# Substitutions in a nanobody designed against methionine adenosyltransferase

## The starting design

The starting design was a 124-residue nanobody (VHH), modelled against loops and neighbouring helices of a spotted fever group methionine adenosyltransferase. Every structure and every effect on binding described here came from computation, not experiment.

Target sequence, possibly a single domain of the enzyme: MVFGYACNETDSFMPAPIYYAHLLMTRQVYLRKQNILSWLRPDAQSQVTLRYENNKPIAIDTVVLSTQHHPAIQQKDLIEAVMEEIIKQALPSNLLHKDTKYLINPTGRFL

Starting binder sequence: QVQLVESGGGLVQPGGSLRLSCAASGFNFKTSSVNWVRQPPGKGLEWVSGISGVLGDEVYADSVEGRFTIIRDNDKKMVYLQMTSLKTEDTAVYYCAKDVPYPNGYDGYGFTHEGQGTQVTVSS

A model of the two together, with the target as the first chain:
């Protein structure tokens, strides 16, 4: 069995970008199924891009999150709630830098 | 920092009415569900009612349906619990809370508030 240097990126032994994308989607499912953010709908996807030094993740460069939602939520409220309740809660704060880019439903509404 | 501060409790007789207030801050109030939970003397927490963000859907425990009304005011960041036809078994400390799973059955998960609650006592 070979783990290489990537074995230490996360507790799950997944490559770090995939692991963090999974955490975002797990959080979206939890908030939706438990009626905490009841306007979330099932279709969602995410992507996380990392900056590495010495084969260790040192920063999250970009977070893309697209989520289906009820038509009644306004886009500005959706973006704020996704940022505060999904992204900041699911991702390690020490990797979220002032220069981290966030793209939330970047192509617009997702009904 | 999430804060939910309860007020409006008191002593009432059976059949009486009381309105509880919850002042919320530190989170996106209008998009989040807010709930009332209560702790009767010597018992664990039980879920009472919830109101969803955005859609405003109201849900009630069977024991209070038809007697209690949950109300949200997004402009004031307030949630209320209008209680009527009060019974001695409604005696409890009442808390408002964010991140409480419902209607899938409340068992204490997601109870993350730090408020002291407000005491409601129903007795002759």
């Amino acid at each position: 069995m070979v783990f290489g240097y990537a074995c230490n990126e996360t507790d799950s032994f997944m490559p770090a970008p995939i692991y963090y994308a999974h955490l975002l989607m797990t959080r979206q499912v939890y908030l939706r199924k438990q009626n905490i953010l009841s306007w979330l709908r099932p279709d969602a996807q995410s992507q996380v891009t990392l900056r590495y030094e010495n084969n260790k993740p040192i920063a999250i460069d970009t977070v893309v999150l697209s989520t289906q939602h009820h038509p009644a939520i306004q886009q500005k409220d959706l973006i704020e709630a996704v940022m505060e309740e999904i992204i900041k809660q699911a991702l390690p704060s020490n990797l979220l830098h002032k220069d981290t880019k966030y793209l939330i439903n970047p192509t617009g509404r997702f009904l | 920092q999430v804060q939910l501060v309860e007020s409006g409790g008191g002593l009432v007789q059976p059949g009486g009415s009381l309105r509880l207030s919850c002042a919320a801050s530190g989170f996106n109030f209008k998009t989040s569900s807010v709930n009332w939970v209560r702790q009767p003397p010597g018992k664990g927490l039980e879920w009472v009612s919830g109101i969803s963000g955005v859609l405003g859907d109201e849900v009630y425990a069977d024991s209070v349906e038809g007697r209690f009304t949950i109300i949200r005011d997004n402009d004031k960041k307030m949630v209320y619990l209008q209680m009527t036809s009060l019974k001695t078994e409604d005696t409890a400390v009442y808390y408002c809370a964010k991140d409480v799973p419902y209607p899938n059955g409340y068992d204490g998960y997601g109870f993350t508030h730090e408020g002291q609650g407000t005491q409601v006592t129903v007795s002759s």

Residues are numbered sequentially along each chain, not by an antibody scheme.

At the centre of the interface, binder Thr31 and Ser33 formed hydrogen bonds along the target loop from Asn35 to Trp39. Binder Val54 rested against target Trp39, Ala72 and Ile73, and Leu55 against target His70, while binder Pro101 and Tyr102 covered target Gln34 and Asn35.

Three acidic residues on the target's helices also had partners. Glu80 accepted a hydrogen bond from binder Asn28, Asp77 paired with binder Lys30, and Glu85 paired with binder Lys98, although the negative charge of binder Asp99 lay close by.

Each candidate was made from the best design so far, called the parent, and compared with it.

## Candidate 1: Lys30Arg, Gly53Leu, Leu55Phe, Asp99Gly

When the binder carried Lys30Arg, Gly53Leu, Leu55Phe and Asp99Gly, its predicted affinity fell sharply. No reliable binding pose emerged. Binder Gly53 had sat beside target Ser38 and Trp39, so leucine may have crowded that loop, but the cause could not be isolated.

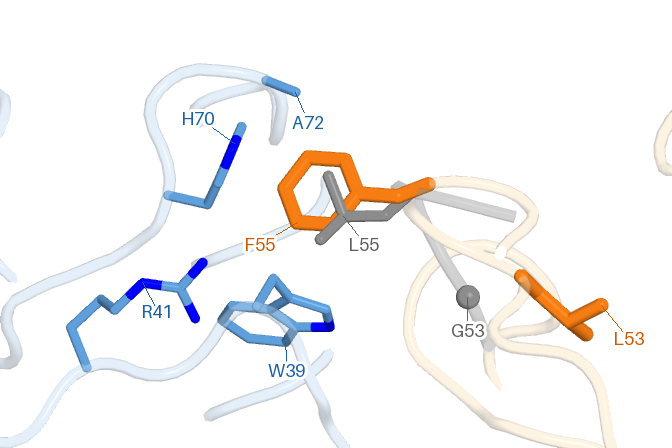
Leu55Phe and Gly53Leu laid onto the parent's pose near target Trp39, Arg41 and His70, with old side chains gray, new ones orange and target residues blue. Dashes in these pictures mark polar contacts in a single prediction; the description keeps to bonds found in a majority of the models.

## Candidate 2: Thr31Val, Ser32Tyr, Val54Tyr, Lys98Arg

Following Thr31Val, Ser32Tyr, Val54Tyr and Lys98Arg, computed affinity increased over the parent's. Where Ser32 had hardly reached the target, tyrosine lay against target Leu37 and Glu85 and hydrogen-bonded to the latter. Tyr54 gave up target Trp39 but added hydrogen bonds to target Asp77 and the Gln74 backbone. Val31 and Arg98 preserved their predecessors' contacts.

Tyrosine offers a ring for packing and a hydroxyl for a carboxylate, which plausibly suited this partly nonpolar, partly acidic surface. This candidate became the parent.

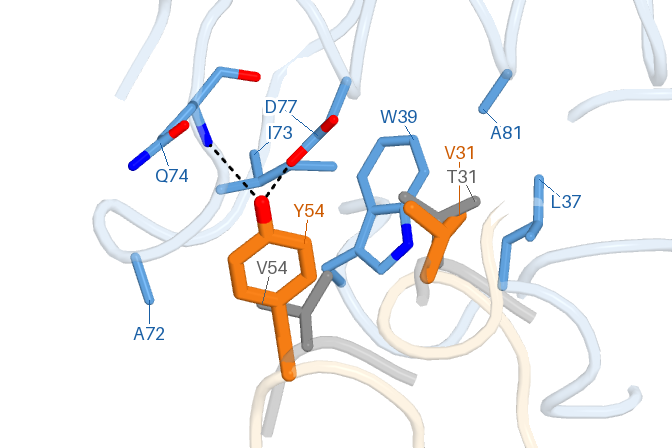
Thr31Val and Val54Tyr with target Trp39, Ala72, Ile73, Gln74 and Asp77.

## Candidate 3: Leu55Glu, Arg98Lys, Pro101Ala, Tyr102Pro

For modelled binding, combining Leu55Glu, Arg98Lys, Pro101Ala and Tyr102Pro was very harmful. Glu55 gained a hydrogen bond to target His70, but Pro102 lost touch with target Asn35. Lys98 failed to keep the salt bridge to target Glu85. Since lysine had made that bridge in the starting design, the nearby proline changes may have reshaped the binder loop.

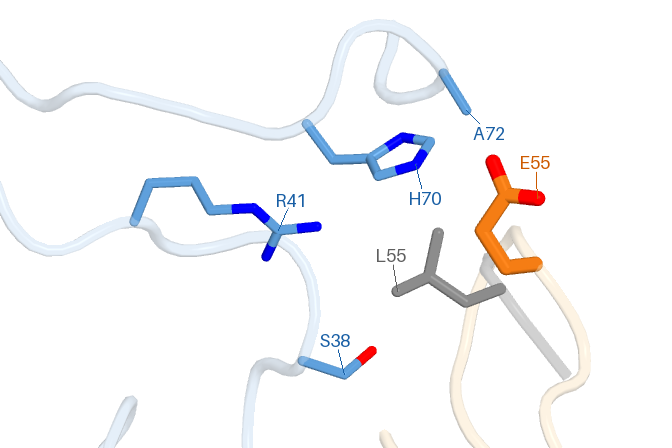
Leu55Glu with target Ser38, Arg41, His70 and Ala72.

## Candidate 4: Ser33Phe, Ser52Asp, Asp99Tyr, Pro101Gly

Next came Ser33Phe, Ser52Asp, Asp99Tyr and Pro101Gly. Predicted affinity worsened. Phe33 lost serine's hydrogen bond to the target Asn35 backbone, binder Gly53 lost its bond to target Ser38, and Arg98 no longer paired with target Glu85. New hydrogen bonds, from Asp52 to target Ser38 and Tyr99 to target Glu85, apparently did not make up the difference.

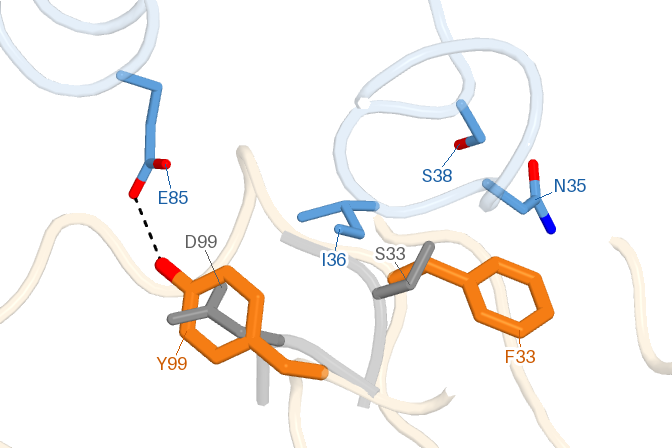
Ser33Phe and Asp99Tyr with target Asn35, Ile36, Ser38 and Glu85.

## Candidate 5: Ser52Arg, Leu55Tyr

The variant with Ser52Arg and Leu55Tyr looked, in prediction, like a far worse binder than the parent. Yet Arg52 pressed against target Ser38, and Tyr55 kept target His70 while adding contact with Trp39 and a hydrogen bond to the Ser38 backbone. These contacts did not explain the loss.

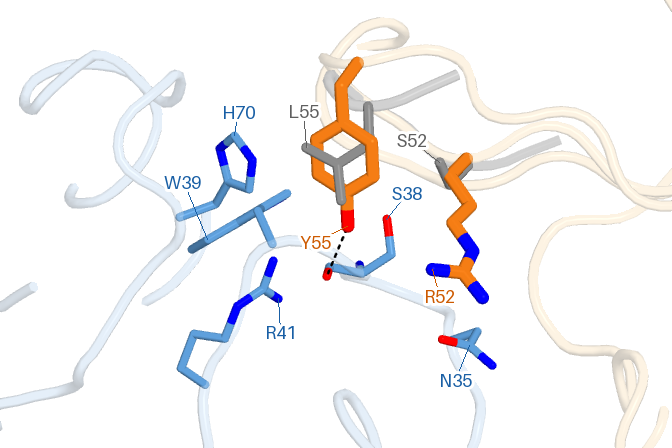
Leu55Tyr and Ser52Arg with target Ser38, Trp39 and His70.

## Candidate 6: Asn28Phe, Val31Ala, Tyr32Trp, Ser52Lys

With Asn28Phe, Val31Ala, Tyr32Trp and Ser52Lys, the binder's expected affinity dropped steeply. Its placement became uncertain. In the parent, Asn28 had hydrogen-bonded to target Asp77 and Glu80, and Tyr32 to target Glu85, so removing the amide and hydroxyl may have loosened the hold on these acids.

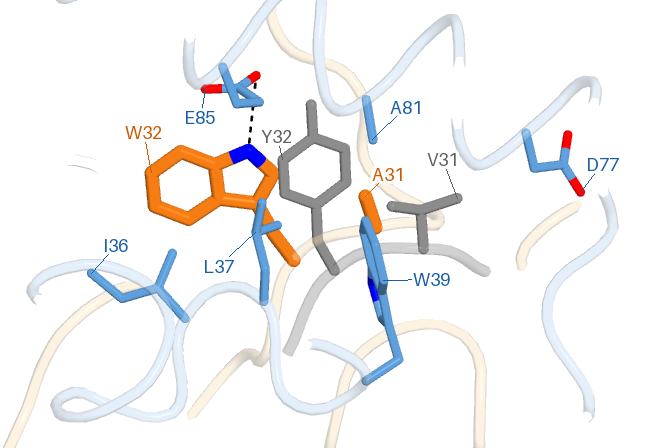
Tyr32Trp and Val31Ala with target Leu37, Trp39, Asp77 and Glu85.

## Candidate 7: Asn28Tyr, Tyr32Asp, Val100Phe, Tyr102Thr

After Asn28Tyr, Tyr32Asp, Val100Phe and Tyr102Thr, computed affinity decreased greatly relative to the parent. There was no trustworthy pose from which to read new contacts. Asp32 would have put a negative charge where tyrosine had bonded to target Glu85, making repulsion one possible contributor.

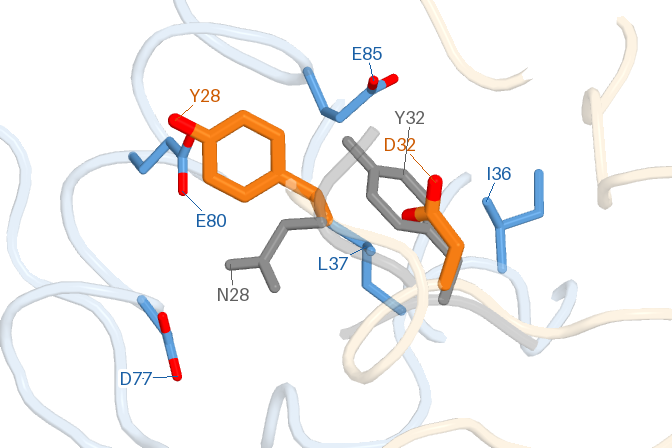
Asn28Tyr and Tyr32Asp laid onto the parent's pose near target Asp77, Glu80 and Glu85.

## Candidate 8: Arg98Glu, Tyr102Ser

For predicted binding, Arg98Glu with Tyr102Ser was severely damaging. The salt bridge to target Glu85 and the packing against target Asn35 both disappeared, and neither new residue held a steady contact. The target's carboxylate probably repelled Glu98, while serine may have been too small to stand in for tyrosine.

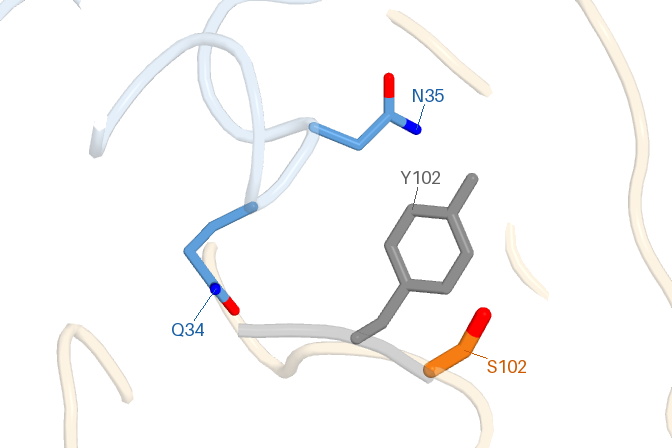
Tyr102Ser with target Gln34 and Asn35.

## Candidate 9: Tyr32Trp, Tyr54Arg

This candidate carried Tyr32Trp and Tyr54Arg. Modelled affinity worsened greatly, and the binder could not be placed with confidence. The two tyrosines had combined packing with hydrogen bonds to target Glu85 and Asp77. Arginine might have been expected to suit Asp77, but any such attraction was evidently insufficient in this pairing.

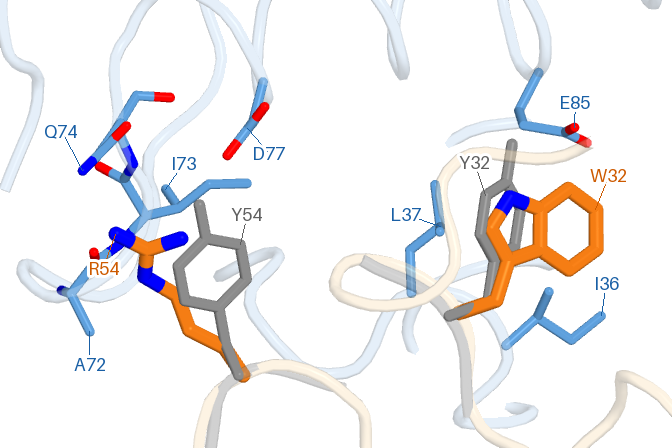
Tyr54Arg and Tyr32Trp laid onto the parent's pose near target Leu37, Ile73, Asp77 and Glu85.

## Candidate 10: Ser52Thr, Pro101Gly

The variant with Ser52Thr and Pro101Gly was predicted to be a better binder than the parent. Threonine, one methyl group larger, settled against target Ser38, which serine had only grazed. Gly101 surrendered proline's packing against target Gln34, but neighbouring Tyr102 gained a backbone-to-backbone hydrogen bond with that residue, perhaps because the binder loop was freer to adjust. Both substitutions were carried forward.

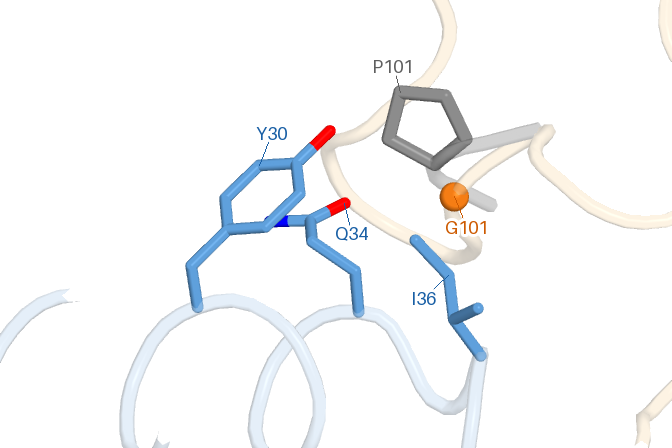
Pro101Gly with target Tyr30, Gln34 and Ile36.

## Candidate 11: Gly53Ala, Leu55Glu, Tyr102Met, Asp107Asn

When the binder carried Gly53Ala, Leu55Glu, Tyr102Met and Asp107Asn, its predicted affinity rose. Glu55 kept leucine's contact with target His70 and added a salt bridge to target Arg41. Ala53 and Met102 preserved backbone hydrogen bonds to target Ser38 and Gln34, respectively, and Asn107 just brushed Gln34. Binder Tyr54 exchanged target Asp77 for Trp39.

The new charge pair was a plausible contributor, though Glu55 had not formed it in candidate 3, so context seemed to matter. This candidate became the parent.

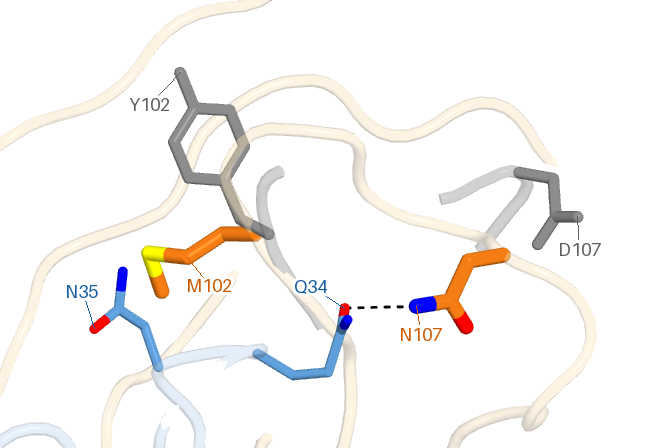
Tyr102Met and Asp107Asn with target Gln34 and Asn35.

## Candidate 12: Tyr54Gln, Arg98Leu, Val100Leu, Gly101Arg

Following Tyr54Gln, Arg98Leu, Val100Leu and Gly101Arg, computed affinity sank far below the parent's. Gln54 touched target Trp39 and His70 but left Ala72 and Ile73, and uncharged Leu98 could not pair with target Glu85. Binder residues 100 and 101 made no lasting contact, and Met102 lost its bond to target Gln34, suggesting that this binder loop had pulled away.

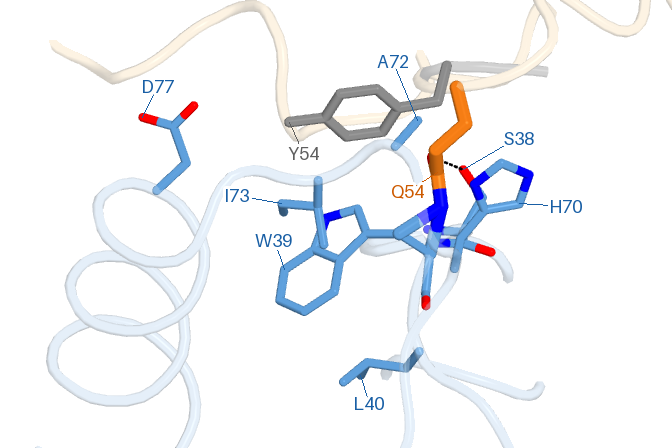
Tyr54Gln with target Trp39, His70, Ala72 and Ile73.

## Candidate 13: Asn28His, Val31Phe, Thr52His, Tyr54Gln

For modelled binding, the set of Asn28His, Val31Phe, Thr52His and Tyr54Gln was highly detrimental. No dependable pose was found. Compact Val31 and Thr52 had fitted against target Asp77 and Ser38, so rings there may have lacked room, although the other two substitutions could equally have mattered.

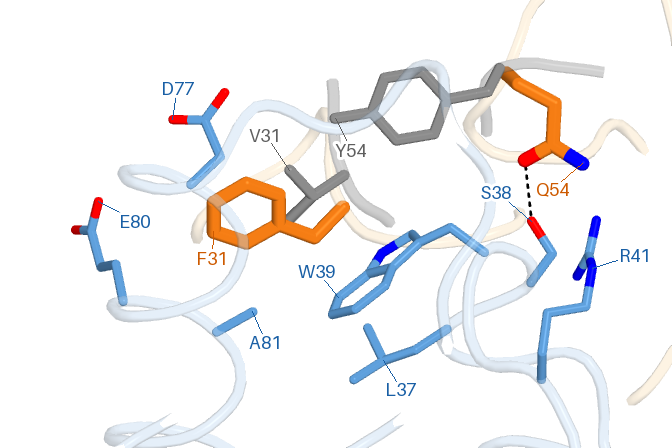
Val31Phe and Tyr54Gln with target Ser38, Trp39, Asp77 and Glu80.

## Candidate 14: Lys30His, Ser33Gln, Thr52Leu, Asn107Gln

Here the substitutions were Lys30His, Ser33Gln, Thr52Leu and Asn107Gln. Expected affinity deteriorated sharply, leaving the pose unresolved. Histidine, being mostly neutral, would be a poor replacement for lysine opposite target Asp77. The larger Gln33 and Leu52 may also have obstructed the close approach to target Ile36 and Ser38.

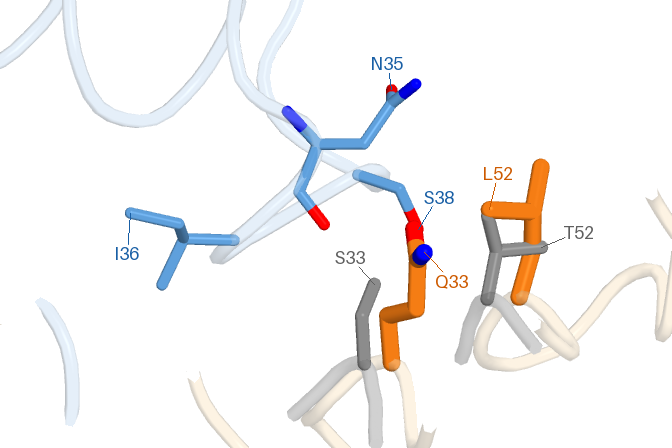
Ser33Gln and Thr52Leu with target Asn35, Ile36 and Ser38.

## Candidate 15: Tyr32Trp, Ser33Thr

As modelled, the variant with Tyr32Trp and Ser33Thr looked like a much poorer binder than the parent. Thr33 reproduced serine's contacts. Trp32 added packing against target Ile36 but lost the hydrogen bond to target Glu85. Binder Arg98 also lost its salt bridge, and Met102 its bond to target Gln34. Extra nonpolar contact seemed a poor exchange for these polar links.

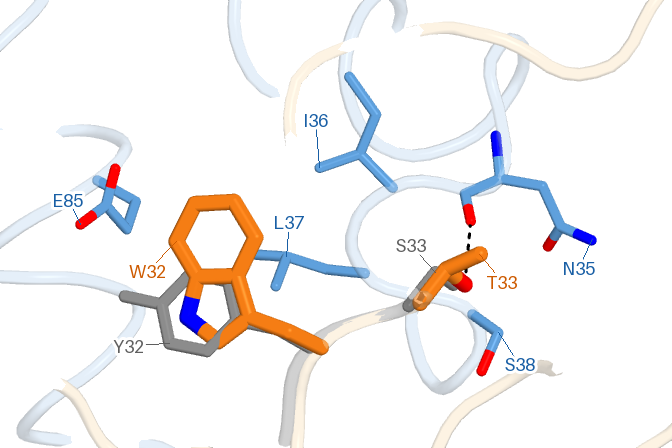
Tyr32Trp and Ser33Thr with target Asn35, Ile36, Leu37 and Glu85.

## Candidate 16: Tyr32Phe, Ser33Gly, Ala53Gly, Tyr109Val

With Tyr32Phe, Ser33Gly, Ala53Gly and Tyr109Val, the binder's predicted affinity fell heavily. Ring packing at position 32 and backbone bonds at 33 and 53 survived, while Val109 lost only a glancing contact with target Tyr30. However, removing the hydroxyls at 32 and 33 removed hydrogen bonds to target Glu85 and the Asn35 backbone, which offered the likeliest explanation.

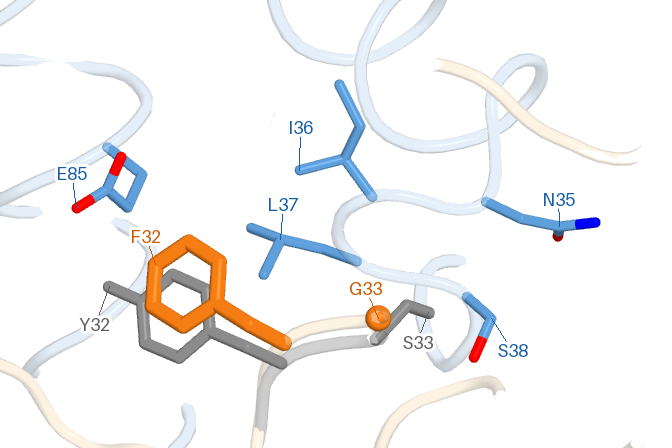
Tyr32Phe and Ser33Gly with target Asn35, Ile36, Leu37 and Glu85.

## Candidate 17: Tyr32Met, Ser33Thr, Tyr54Arg, Arg98Tyr

After Tyr32Met, Ser33Thr, Tyr54Arg and Arg98Tyr, computed affinity was far lower than the parent's. No convincing pose remained. Both bonding partners of target Glu85 had been replaced, along with the ring covering target Trp39, Ala72 and Ile73, so two regions of the interface may have weakened together.

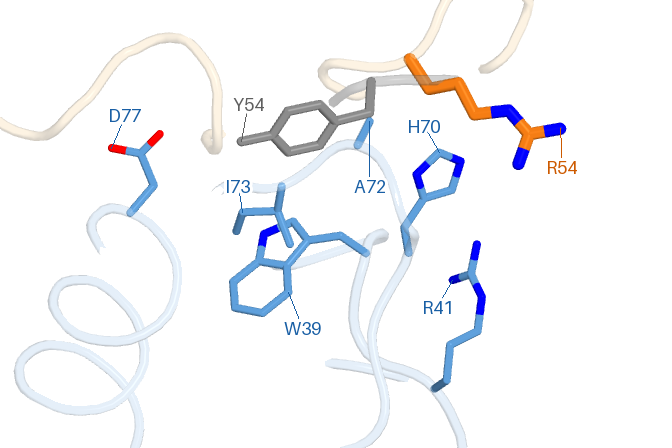
Tyr54Arg laid onto the parent's pose near target Trp39, Arg41, Ala72 and Ile73.

## Candidate 18: Ala53Asn, Asn107Asp

For predicted binding, Ala53Asn with Asn107Asp was very costly. Asn53 lost the backbone hydrogen bond to target Ser38 that both glycine and alanine had supported. Asp107 gave up only a faint contact with target Gln34 and had been present in earlier parents. Suspicion therefore fell on the larger side chain at 53, though it was not tested alone.

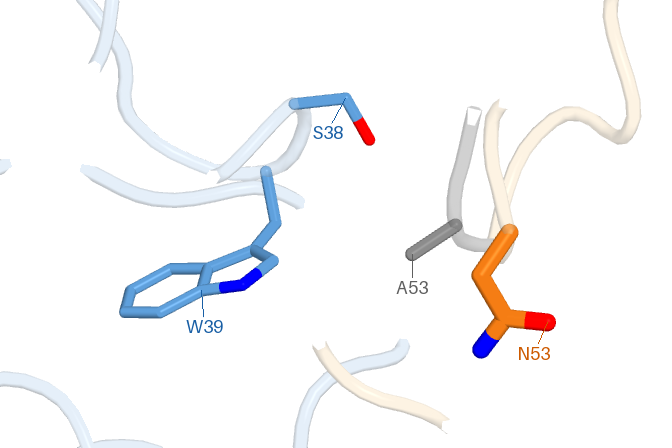
Ala53Asn with target Ser38 and Trp39.

## The resulting design

Candidate 11 was the best overall, with a confidently modelled interface and far better predicted binding than the start. It carried Thr31Val, Ser32Tyr, Ser52Thr, Gly53Ala, Val54Tyr, Leu55Glu, Lys98Arg, Pro101Gly, Tyr102Met and Asp107Asn.

Final binder sequence: QVQLVESGGGLVQPGGSLRLSCAASGFNFKVYSVNWVRQPPGKGLEWVSGITAYEGDEVYADSVEGRFTIIRDNDKKMVYLQMTSLKTEDTAVYYCARDVGMPNGYNGYGFTHEGQGTQVTVSS

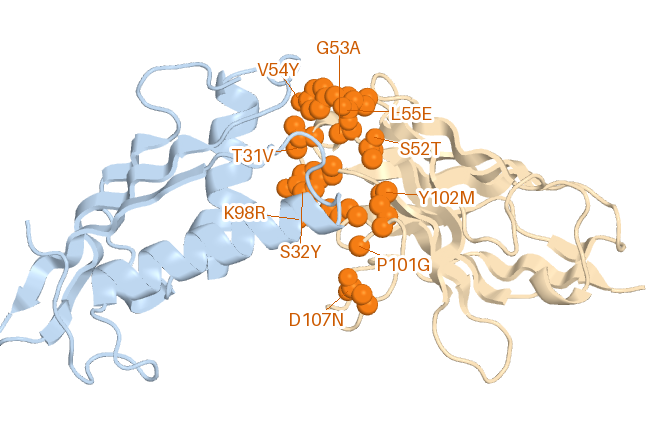
The whole final complex, with the target pale blue, the binder pale orange and side chains that differ from the start as orange spheres.

## What this target wants from a binder

Because substitutions always came in groups, preferences at single positions are inferences.

The predictions favored polar partners for the target's acids: binder Asn28 for Asp77 and Glu80, binder Lys30 for Asp77, and binder Tyr32 and Arg98 for Glu85. Every candidate that replaced Tyr32 or Arg98 fared far worse, even with a similar side chain.

Against the target loop from Asn35 to Trp39, they favored small binder residues that allow backbone hydrogen bonding: valine at 31, serine at 33, threonine at 52 and alanine or glycine at 53. Beside these, they favored tyrosine at 54 over target Trp39, Ala72 and Ile73, and glutamate at 55 where it could reach target Arg41. Near target Gln34 and Asn35, they favored glycine at 101 followed by a sizeable side chain, methionine or tyrosine.

The predictions disfavored rings at binder position 28, bulk at 33, 52 or 53, arginine or glutamine at 54, proline or small polar residues at 102, and added negative charge facing target Glu85. Overall, they favored keeping the central hydrogen bonds and salt bridges over simply touching more of the target.